# Antibody substitutions against a DUF4404 family protein

The surface covered by this antibody Fv was mostly helical, with a patch of leucine, isoleucine and phenylalanine side chains bordered by polar and charged groups. It belonged to a DUF4404 family protein from Alphaproteobacteria. All structures and binding effects described here were computed, and none was measured.

Target sequence: MDRIELLAAINLLAQRLDHQPDDLHEVHFKVKELLDELRATGMPLPDDLVEFEKKLDQRVEGEPE

Starting antibody: VH: QVQLVQSGAEVKKPGASVKVSCKASGYTFTYLKTHWVRQAPGQGLEWMGYILPEFDMTKYNEKFKGKATMTSDTSASTAYMELSSLRSDDTAVYYCARTLIFSPYLDYWGQGTTVTVSS VL: DIVMTQSPSTLSASVGDRVTITCKASQSIGRAVAWYQQKPGKAPKLLISDGKILHSGVPSRFSGSGSGTEFTLTISSLQPDDFATYFCQQHLSLPLTFGQGTKLEIK

Computed backbone of the complex, before any changes:
């Protein structure tokens, strides 16, 4: 719910890909939901979080379901 | 257990370069950020930047662009920082430390590598 | 860059004392502050994240508080092992920045 909890949830999802690379599309969907919730708080996103989102989007484009 | 082990102390002359290593164990190195923090003698802590290998992300504190180059060897779970064109005011202890991708605290630190630059 | 300013620079206290170290941020950072302990010749050690969350293994006598621009680290009953230098660090934005440190000395 708060910014710190949202960032922690995104971190856990990102780490999940190391152990479960086949979960890429599920992780991507959940990360996007958490990012939308984070944006809705009205606080600016960190620049490196924006870059991470782009990198994750690029990875999903390269991996068919 | 999480551990970061850094390379040994270095003594260099002005104009030389140095490459410090930071070997990670006990966690998946590529999915976490490895940060570099310096501490000049008797001084506080300065953040230099991080590398996040899995997502091809590297960020530098503007103060250290051109001075520091951060790389990694993922097969060896090792981060590197090279300092170029060394000057006496680059004399410091250099720490590596990790964070989660967006968790903001440096929860485990290497033991530090002392770099001494003297004529 | 967000500037973190600690006070005091040096603090003398006795075992058993309650001590408080203050950190001010140059702009609002919410709860995005961490606290570190550093002993001579050693790497810093994380004590508190997100303003008040104790890192694993940190004694409960350590607590953090504050929000916005002012933050405190409190040690409720000072122990001999607590004499060290303490740093705050903001983690809202890059570059990450640290306070200049507070040296806690035995009185």
């Amino acid at each position: 719910m708060d910014r710190i909890e949202l960032l922690a949830a995104i971190n856990l999802l990102a780490q999940r890909l190391d152990h479960q690379p086949d979960d890429l599309h599920e992780v991507h969907f959940k990360v996007k939901e958490l990012l939308d919730e984070l944006r809705a708080t009205g606080m600016p996103l960190p620049d490196d979080l924006v870059e991470f989102e782009k990198k994750l989007d690029q990875r999903v484009e390269g991996e068919p379901e | 257990q999480v551990q970061l082990v850094q390379s040994g102390a270095e003594v260099k002359k002005p104009g030389a370069s140095v490459k410090v290593s930071c070997k990670a164990s006990g966690y998946t190195f590529t999915y976490l950020k490895t940060h570099w923090v310096r501490q000049a003698p008797g001084q506080g802590l300065e953040w230099m930047g991080y590398i996040l290998p899995e997502f091809d992300m590297t960020k530098y504190n503007e103060k250290f662009k051109g001075k520091a180059t951060m790389t990694s060897d993922t097969s060896a779970s090792t981060a590197y920082m090279e300092l170029s064109s060394l000057r006496s005011d680059d004399t410091a202890v250099y720490y590596c430390a990790r964070t989660l991708i967006f968790s903001p605290y440096l929860d485990y630190w290497g033991q530090g590598t002392t770099v001494t630059v003297s004529s | 860059d967000i500037v973190m300013t600690q006070s005091p620079s040096t603090l003398s206290a006795s075992v058993g004392d309650r001590v408080t170290i203050t950190c001010k941020a140059s702009q609002s950072i919410g709860r995005a502050v961490a606290w570190y302990q550093q002993k001579p010749g050693k790497a810093p050690k994380l004590l508190i994240s997100d303003g008040k969350i104790l890192h694993s293994g940190v004694p409960s006598r350590f607590s953090g508080s504050g929000s916005g621009t002012e933050f405190t680290l409190t040690i409720s009953s000072l122990q001999p092992d607590d004499f060290a230098t303490y740093f705050c660090q903001q983690h809202l934005s890059l570059p990450l920045t640290f306070g200049q440190g507070t040296k806690l000395e035995i009185k």

Residues are numbered sequentially along each chain, without an antibody numbering scheme. Each mutant was built on the best design so far, called the current lead, and compared with it.

## Heavy-chain M57H

Heavy-chain M57, in CDR-H2, lay against target D48, E51, F52 and K55. With histidine in its place, the mutant scored below the starting design, which remained the current lead.

The mutant could not be placed reliably on the target, so its contacts were unknown. Methionine is slender and flexible, and a rigid, polar ring may have fitted less well between the target's phenylalanine and its charged neighbours.

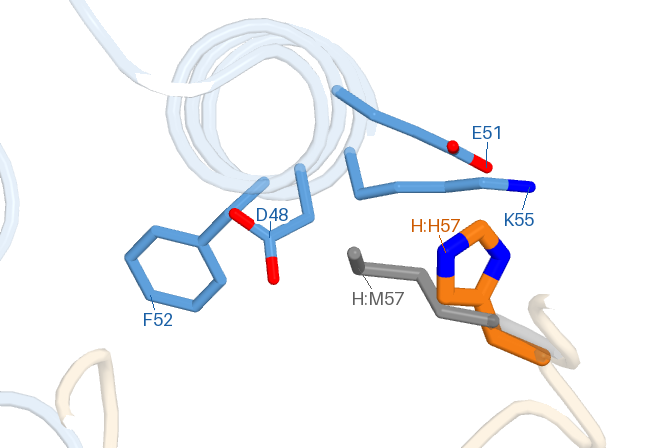
Heavy-chain M57H is overlaid on the earlier pose, with the old side chain gray, the new one orange, and target D48, E51, F52 and K55 blue. In every panel, a dashed line is a polar contact in that particular model; the text goes by what most predictions agree on, which may be fewer bonds.

## Heavy-chain L32Y, E54K and F102L

This mutant altered all three heavy-chain CDRs. L32 had no steady target contact, while E54 formed a salt bridge and a backbone hydrogen bond with target R59. Heavy-chain F102 rested against target L7, I10, D48, L49 and F52, and made a backbone hydrogen bond to N11.

Computed binding went down, and no dependable pose emerged. Both the charge reversal and the loss of the aromatic ring were plausible causes, but this mutant could not separate the three substitutions.

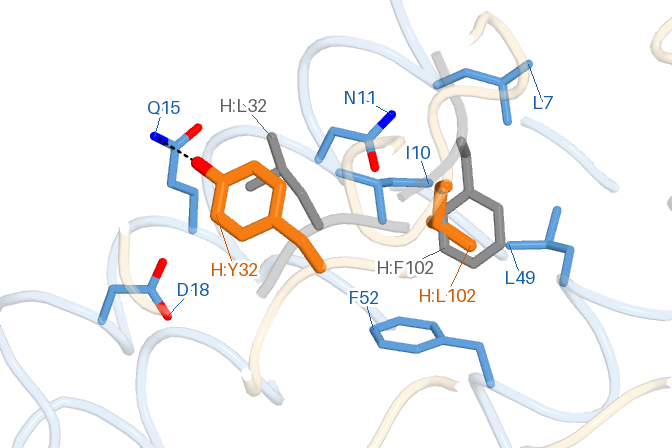
Heavy-chain F102L and L32Y are shown with target L7, I10, N11, Q15, D18, L49 and F52.

## Light-chain L92F

Light-chain L92, in CDR-L3, touched target R3. Exchanging it for phenylalanine left computed binding about the same, and the substitution was not kept.

The new residue still lay against target R3 and added a backbone hydrogen bond to it. An extra hydrogen bond need not bring a net gain, since its partners must give up their bonds to water.

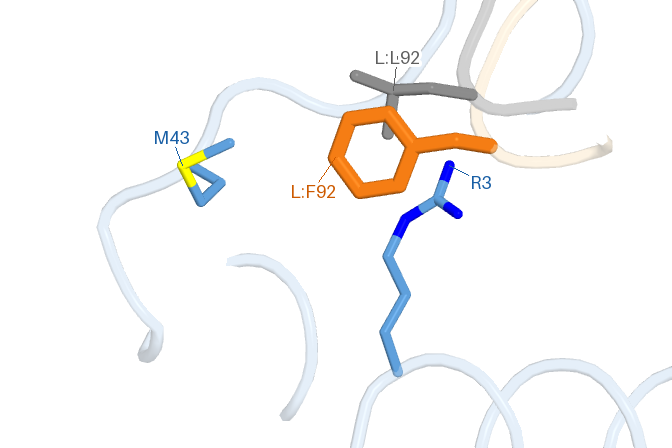
Light-chain L92F is shown with target R3 and M43.

## Heavy-chain E54K

Here heavy-chain E54, the salt-bridge partner of target R59, became lysine with no other change. The substitution was predicted to weaken binding.

The pose was uncertain, but the chemistry suggested a reason: an attractive pair had been replaced by two positive charges. This substitution could therefore have contributed to the earlier triple mutant's decline.

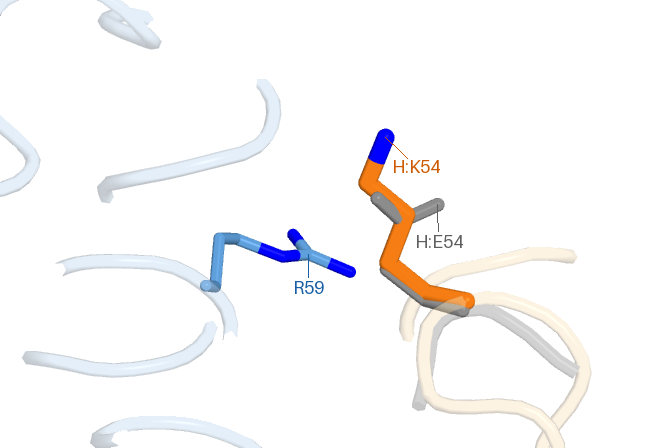
Heavy-chain E54K is overlaid on the earlier pose beside target R59.

## Heavy-chain Y31K

Heavy-chain Y31, in CDR-H1, leaned on target L17 and D18. The lysine mutant underperformed the current lead in silico.

Its new contacts could not be established. Although lysine might have paired with target D18, its thin chain was probably a poor replacement for a broad ring covering target L17.

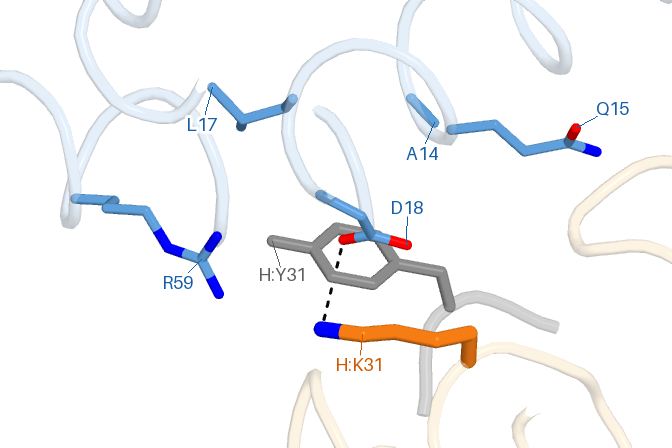
Heavy-chain Y31K is shown with target A14, Q15, L17, D18 and R59.

## Heavy-chain F102L

Heavy-chain F102, in CDR-H3, sat on the hydrophobic patch formed by target L7, I10, L49 and F52. With leucine there as the only substitution, the mutant was predicted to bind more weakly.

No trustworthy pose was obtained. Leucine is hydrophobic but smaller than phenylalanine, so in this sequence background it may have filled the patch less completely.

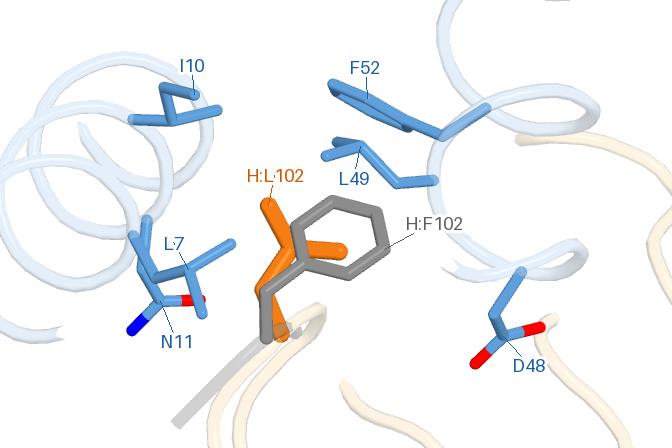
Heavy-chain F102L is shown with target L7, I10, N11, D48, L49 and F52.

## Heavy-chain K33P and I101F with light-chain R31L

Heavy-chain K33 formed a salt bridge with target D48, and heavy-chain I101 touched target A14 and F52 while making a backbone hydrogen bond to N11. Light-chain R31 paired with target D2 and lay against I4. Replacing them with proline, phenylalanine and leucine, respectively, gave a mutant that scored below the current lead.

Its placement was unresolved. Two salt-bridging side chains had been removed, and proline may have distorted CDR-H1, but no single substitution could be blamed.

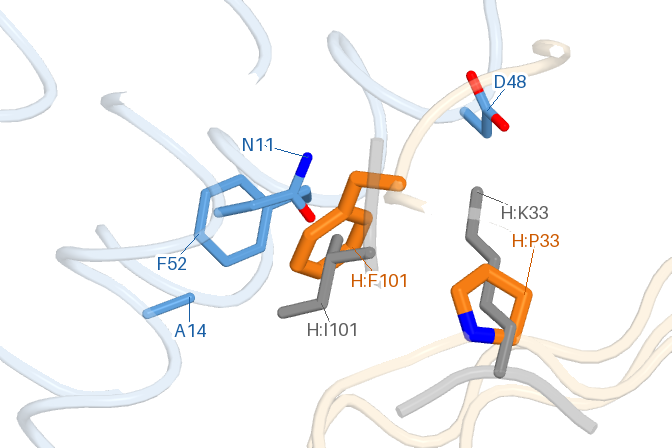
Heavy-chain I101F and K33P are shown with target N11, A14, D48 and F52.

## Heavy-chain T58I and F102L with light-chain G30D

Neither heavy-chain T58, in CDR-H2, nor light-chain G30, in CDR-L1, touched the target consistently. Their substitutions accompanied heavy-chain F102L on the hydrophobic patch. The mutant outperformed the starting design in silico and became the current lead, carrying all three forward.

Heavy-chain L102 contacted target L7, I10, N11 and L49 and kept the backbone hydrogen bond to N11, but no longer reached D48 or F52. Heavy-chain I58 made no steady contact, light-chain D30 only grazed target M43, and heavy-chain D56 lost its salt bridge to target K55.

These contacts did not explain the gain. Since F102L alone had lowered computed binding, one or both companions presumably made the difference, perhaps by influencing loop shape.

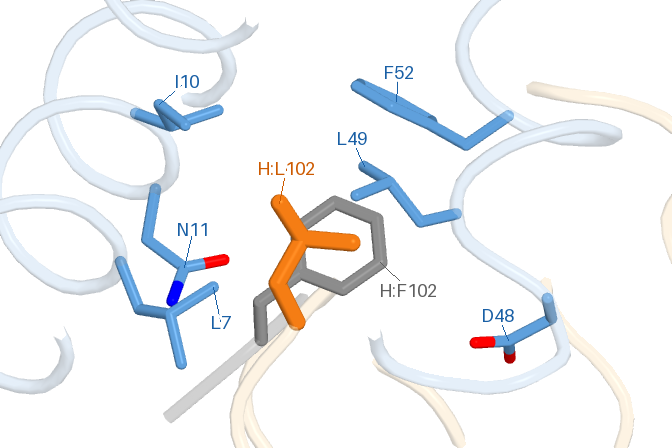
Heavy-chain F102L is shown among target L7, I10, N11, D48, L49 and F52.

## Heavy-chain E54K revisited

In the current lead, heavy-chain E54 still held target R59 through a salt bridge and a backbone hydrogen bond. When it became lysine, computed binding went down sharply.

Again there was no reliable pose. A decline in two backgrounds supported the inference that a positive charge was poorly suited to face target R59.

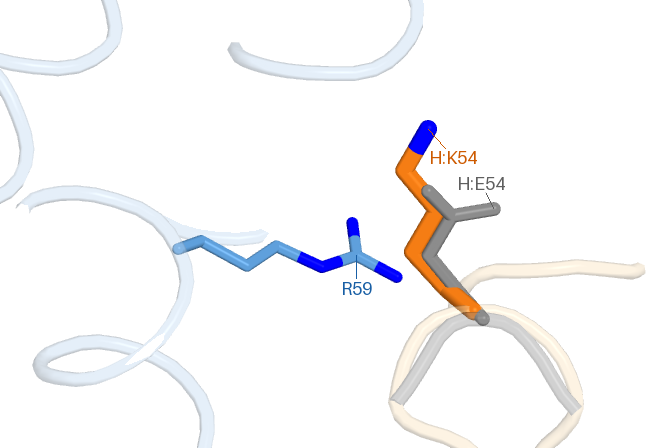
Heavy-chain E54K is shown beside target R59.

## Heavy-chain Y31K and I101F with light-chain R31A

Heavy-chain Y31 covered target L17 and D18, and heavy-chain I101 touched target F52 and made a backbone hydrogen bond to N11. Light-chain R31 had no steady contact in this background. With lysine, phenylalanine and alanine at these positions, the mutant scored far below the current lead.

The new contacts were uncertain. Heavy-chain Y31K had already been unfavorable alone and was a likely contributor, although the share of each substitution remained unknown.

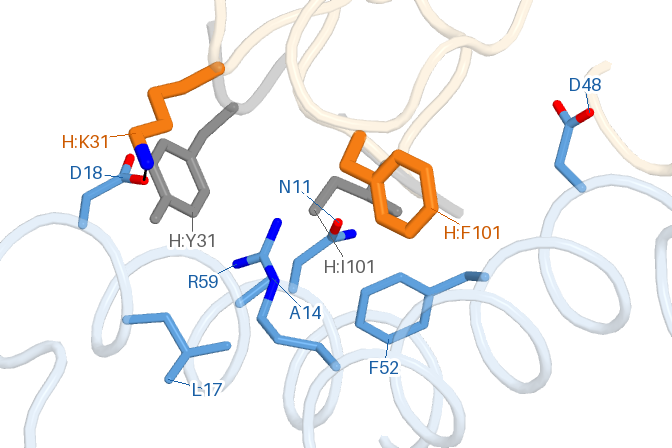
Heavy-chain Y31K and I101F are shown with target N11, A14, L17, D18, D48, F52 and R59.

## Heavy-chain M57Y

Heavy-chain M57, still nestled among target D48, E51, F52 and K55, was changed to tyrosine. This mutant was predicted to bind much more weakly.

It could not be positioned with confidence. Histidine and tyrosine had now both lowered computed binding here, suggesting that the site suited a flexible, nonpolar chain better than a ring.

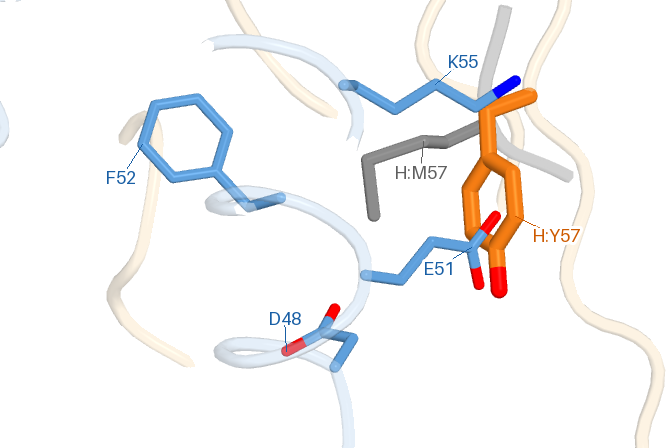
Heavy-chain M57Y is overlaid on the earlier pose with target D48, E51, F52 and K55.

## Heavy-chain S103L

Heavy-chain S103, in CDR-H3, only brushed target N11. Replacing it with leucine was predicted to strengthen binding, and this mutant became the current lead.

The leucine reached target L7 and A8. It probably extended the hydrophobic contact of CDR-H3 onto helix surface that the small, polar serine had left uncovered.

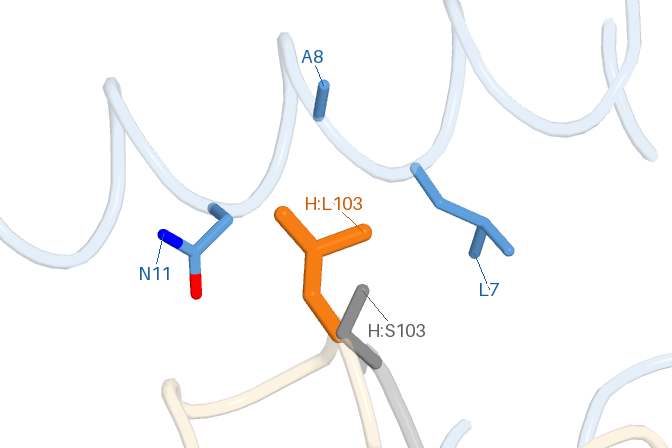
Heavy-chain S103L is shown with target L7, A8 and N11.

## Heavy-chain T28H

Heavy-chain T28, in CDR-H1, touched target D18 and hydrogen-bonded to it. The histidine mutant scored about level with the current lead, so threonine stayed.

Histidine made the same kinds of contact with target D18. Both side chains can donate a hydrogen bond to a carboxylate, which may explain why the exchange mattered so little.

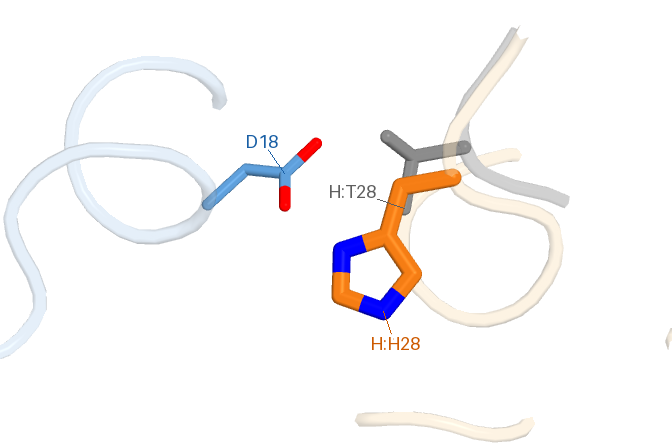
Heavy-chain T28H is shown beside target D18.

## Heavy-chain L100Q

Heavy-chain L100, in CDR-H3, rested against target N11. With glutamine there, computed binding went up, and the substitution joined the current lead.

Glutamine kept the contact and added a hydrogen bond to target N11. Elsewhere, heavy-chain K59 gained contact with target D48, while heavy-chain L103 lost contact with target L7. The likely benefit was that the asparagine's amide now faced a polar partner in place of a hydrocarbon side chain.

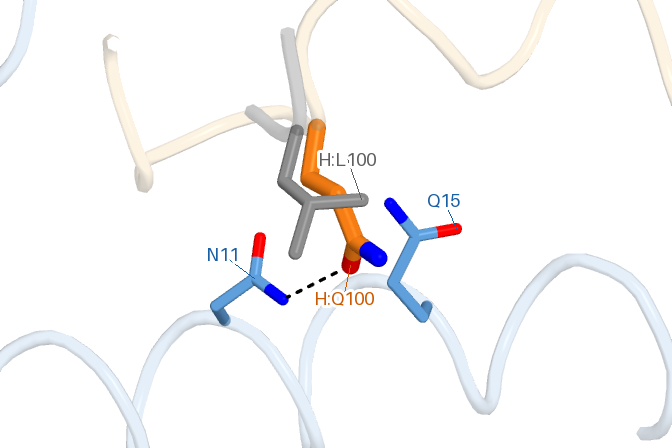
Heavy-chain L100Q is shown with target N11 and Q15.

## Heavy-chain E54K, I101F and L102G

Heavy-chain E54 paired with target R59. Heavy-chain I101 touched target A14, Q15 and F52, heavy-chain L102 touched target I10, N11 and L49, and both made backbone hydrogen bonds to N11. Changing the three to lysine, phenylalanine and glycine was predicted to weaken binding greatly.

The pose shifted, and heavy-chain K54 formed a salt bridge with target D18 instead. Heavy-chain F101 kept its backbone bond and touched target N11, A14, D48, L49 and F52, while heavy-chain G102 made only a backbone hydrogen bond to target D48.

Heavy-chain T28 lost target D18 altogether. Heavy-chain Y31 moved its hydrogen bond from the backbone of target L17 to D18 and also reached Q15. The new contacts apparently did not repay the lost ion pair and leucine packing, though the individual effects could not be separated.

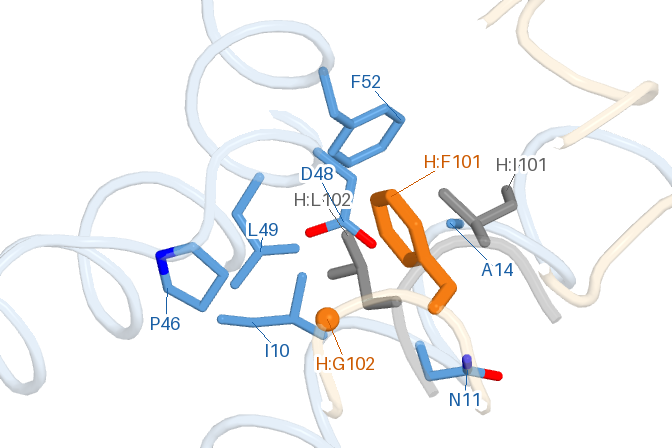
Heavy-chain I101F and L102G are shown with target I10, N11, A14, P46, D48, L49 and F52.

## The resulting design

The best design carried heavy-chain T58I, L100Q, F102L and S103L with light-chain G30D. It was predicted to bind far more tightly than the starting antibody, and its interface was modelled with confidence.

Final sequence: VH: QVQLVQSGAEVKKPGASVKVSCKASGYTFTYLKTHWVRQAPGQGLEWMGYILPEFDMIKYNEKFKGKATMTSDTSASTAYMELSSLRSDDTAVYYCARTQILLPYLDYWGQGTTVTVSS VL: DIVMTQSPSTLSASVGDRVTITCKASQSIDRAVAWYQQKPGKAPKLLISDGKILHSGVPSRFSGSGSGTEFTLTISSLQPDDFATYFCQQHLSLPLTFGQGTKLEIK

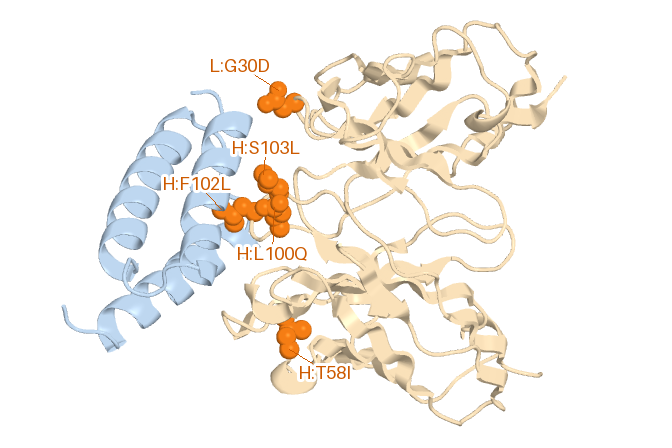
The final complex is shown with the target pale blue, the antibody pale orange, and side chains that differ from the start as orange spheres.

## What the predictions favored

At the centre of the site, the predictions favored a CDR-H3 that combined hydrophobic packing with hydrogen bonds to target N11. Heavy-chain Q100 supplied a polar side chain, heavy-chain positions 101 and 102 supplied backbone bonds, and aliphatic side chains at 101 to 103 covered target A8, I10, A14, L49 and F52. Leucine at 102 was favored only in combination with heavy-chain T58I and light-chain G30D.

Around that centre, they favored heavy-chain glutamate at 54 facing target R59, tyrosine at 31 over target L17 and D18, and flexible methionine at 57 beside target F52. Heavy-chain K33, Y50, F55 and K59 also engaged the target in the final model, but none was varied alone. Heavy-chain 28 and light-chain 92 each tolerated a substitution without gain.

The predictions argued against lysine at heavy-chain 31 or 54 and against rings at heavy-chain 57. Heavy-chain K33P, I101F and L102G, and replacements of light-chain R31, appeared only in combinations that lowered computed binding, so they warranted caution although their separate effects remained unknown.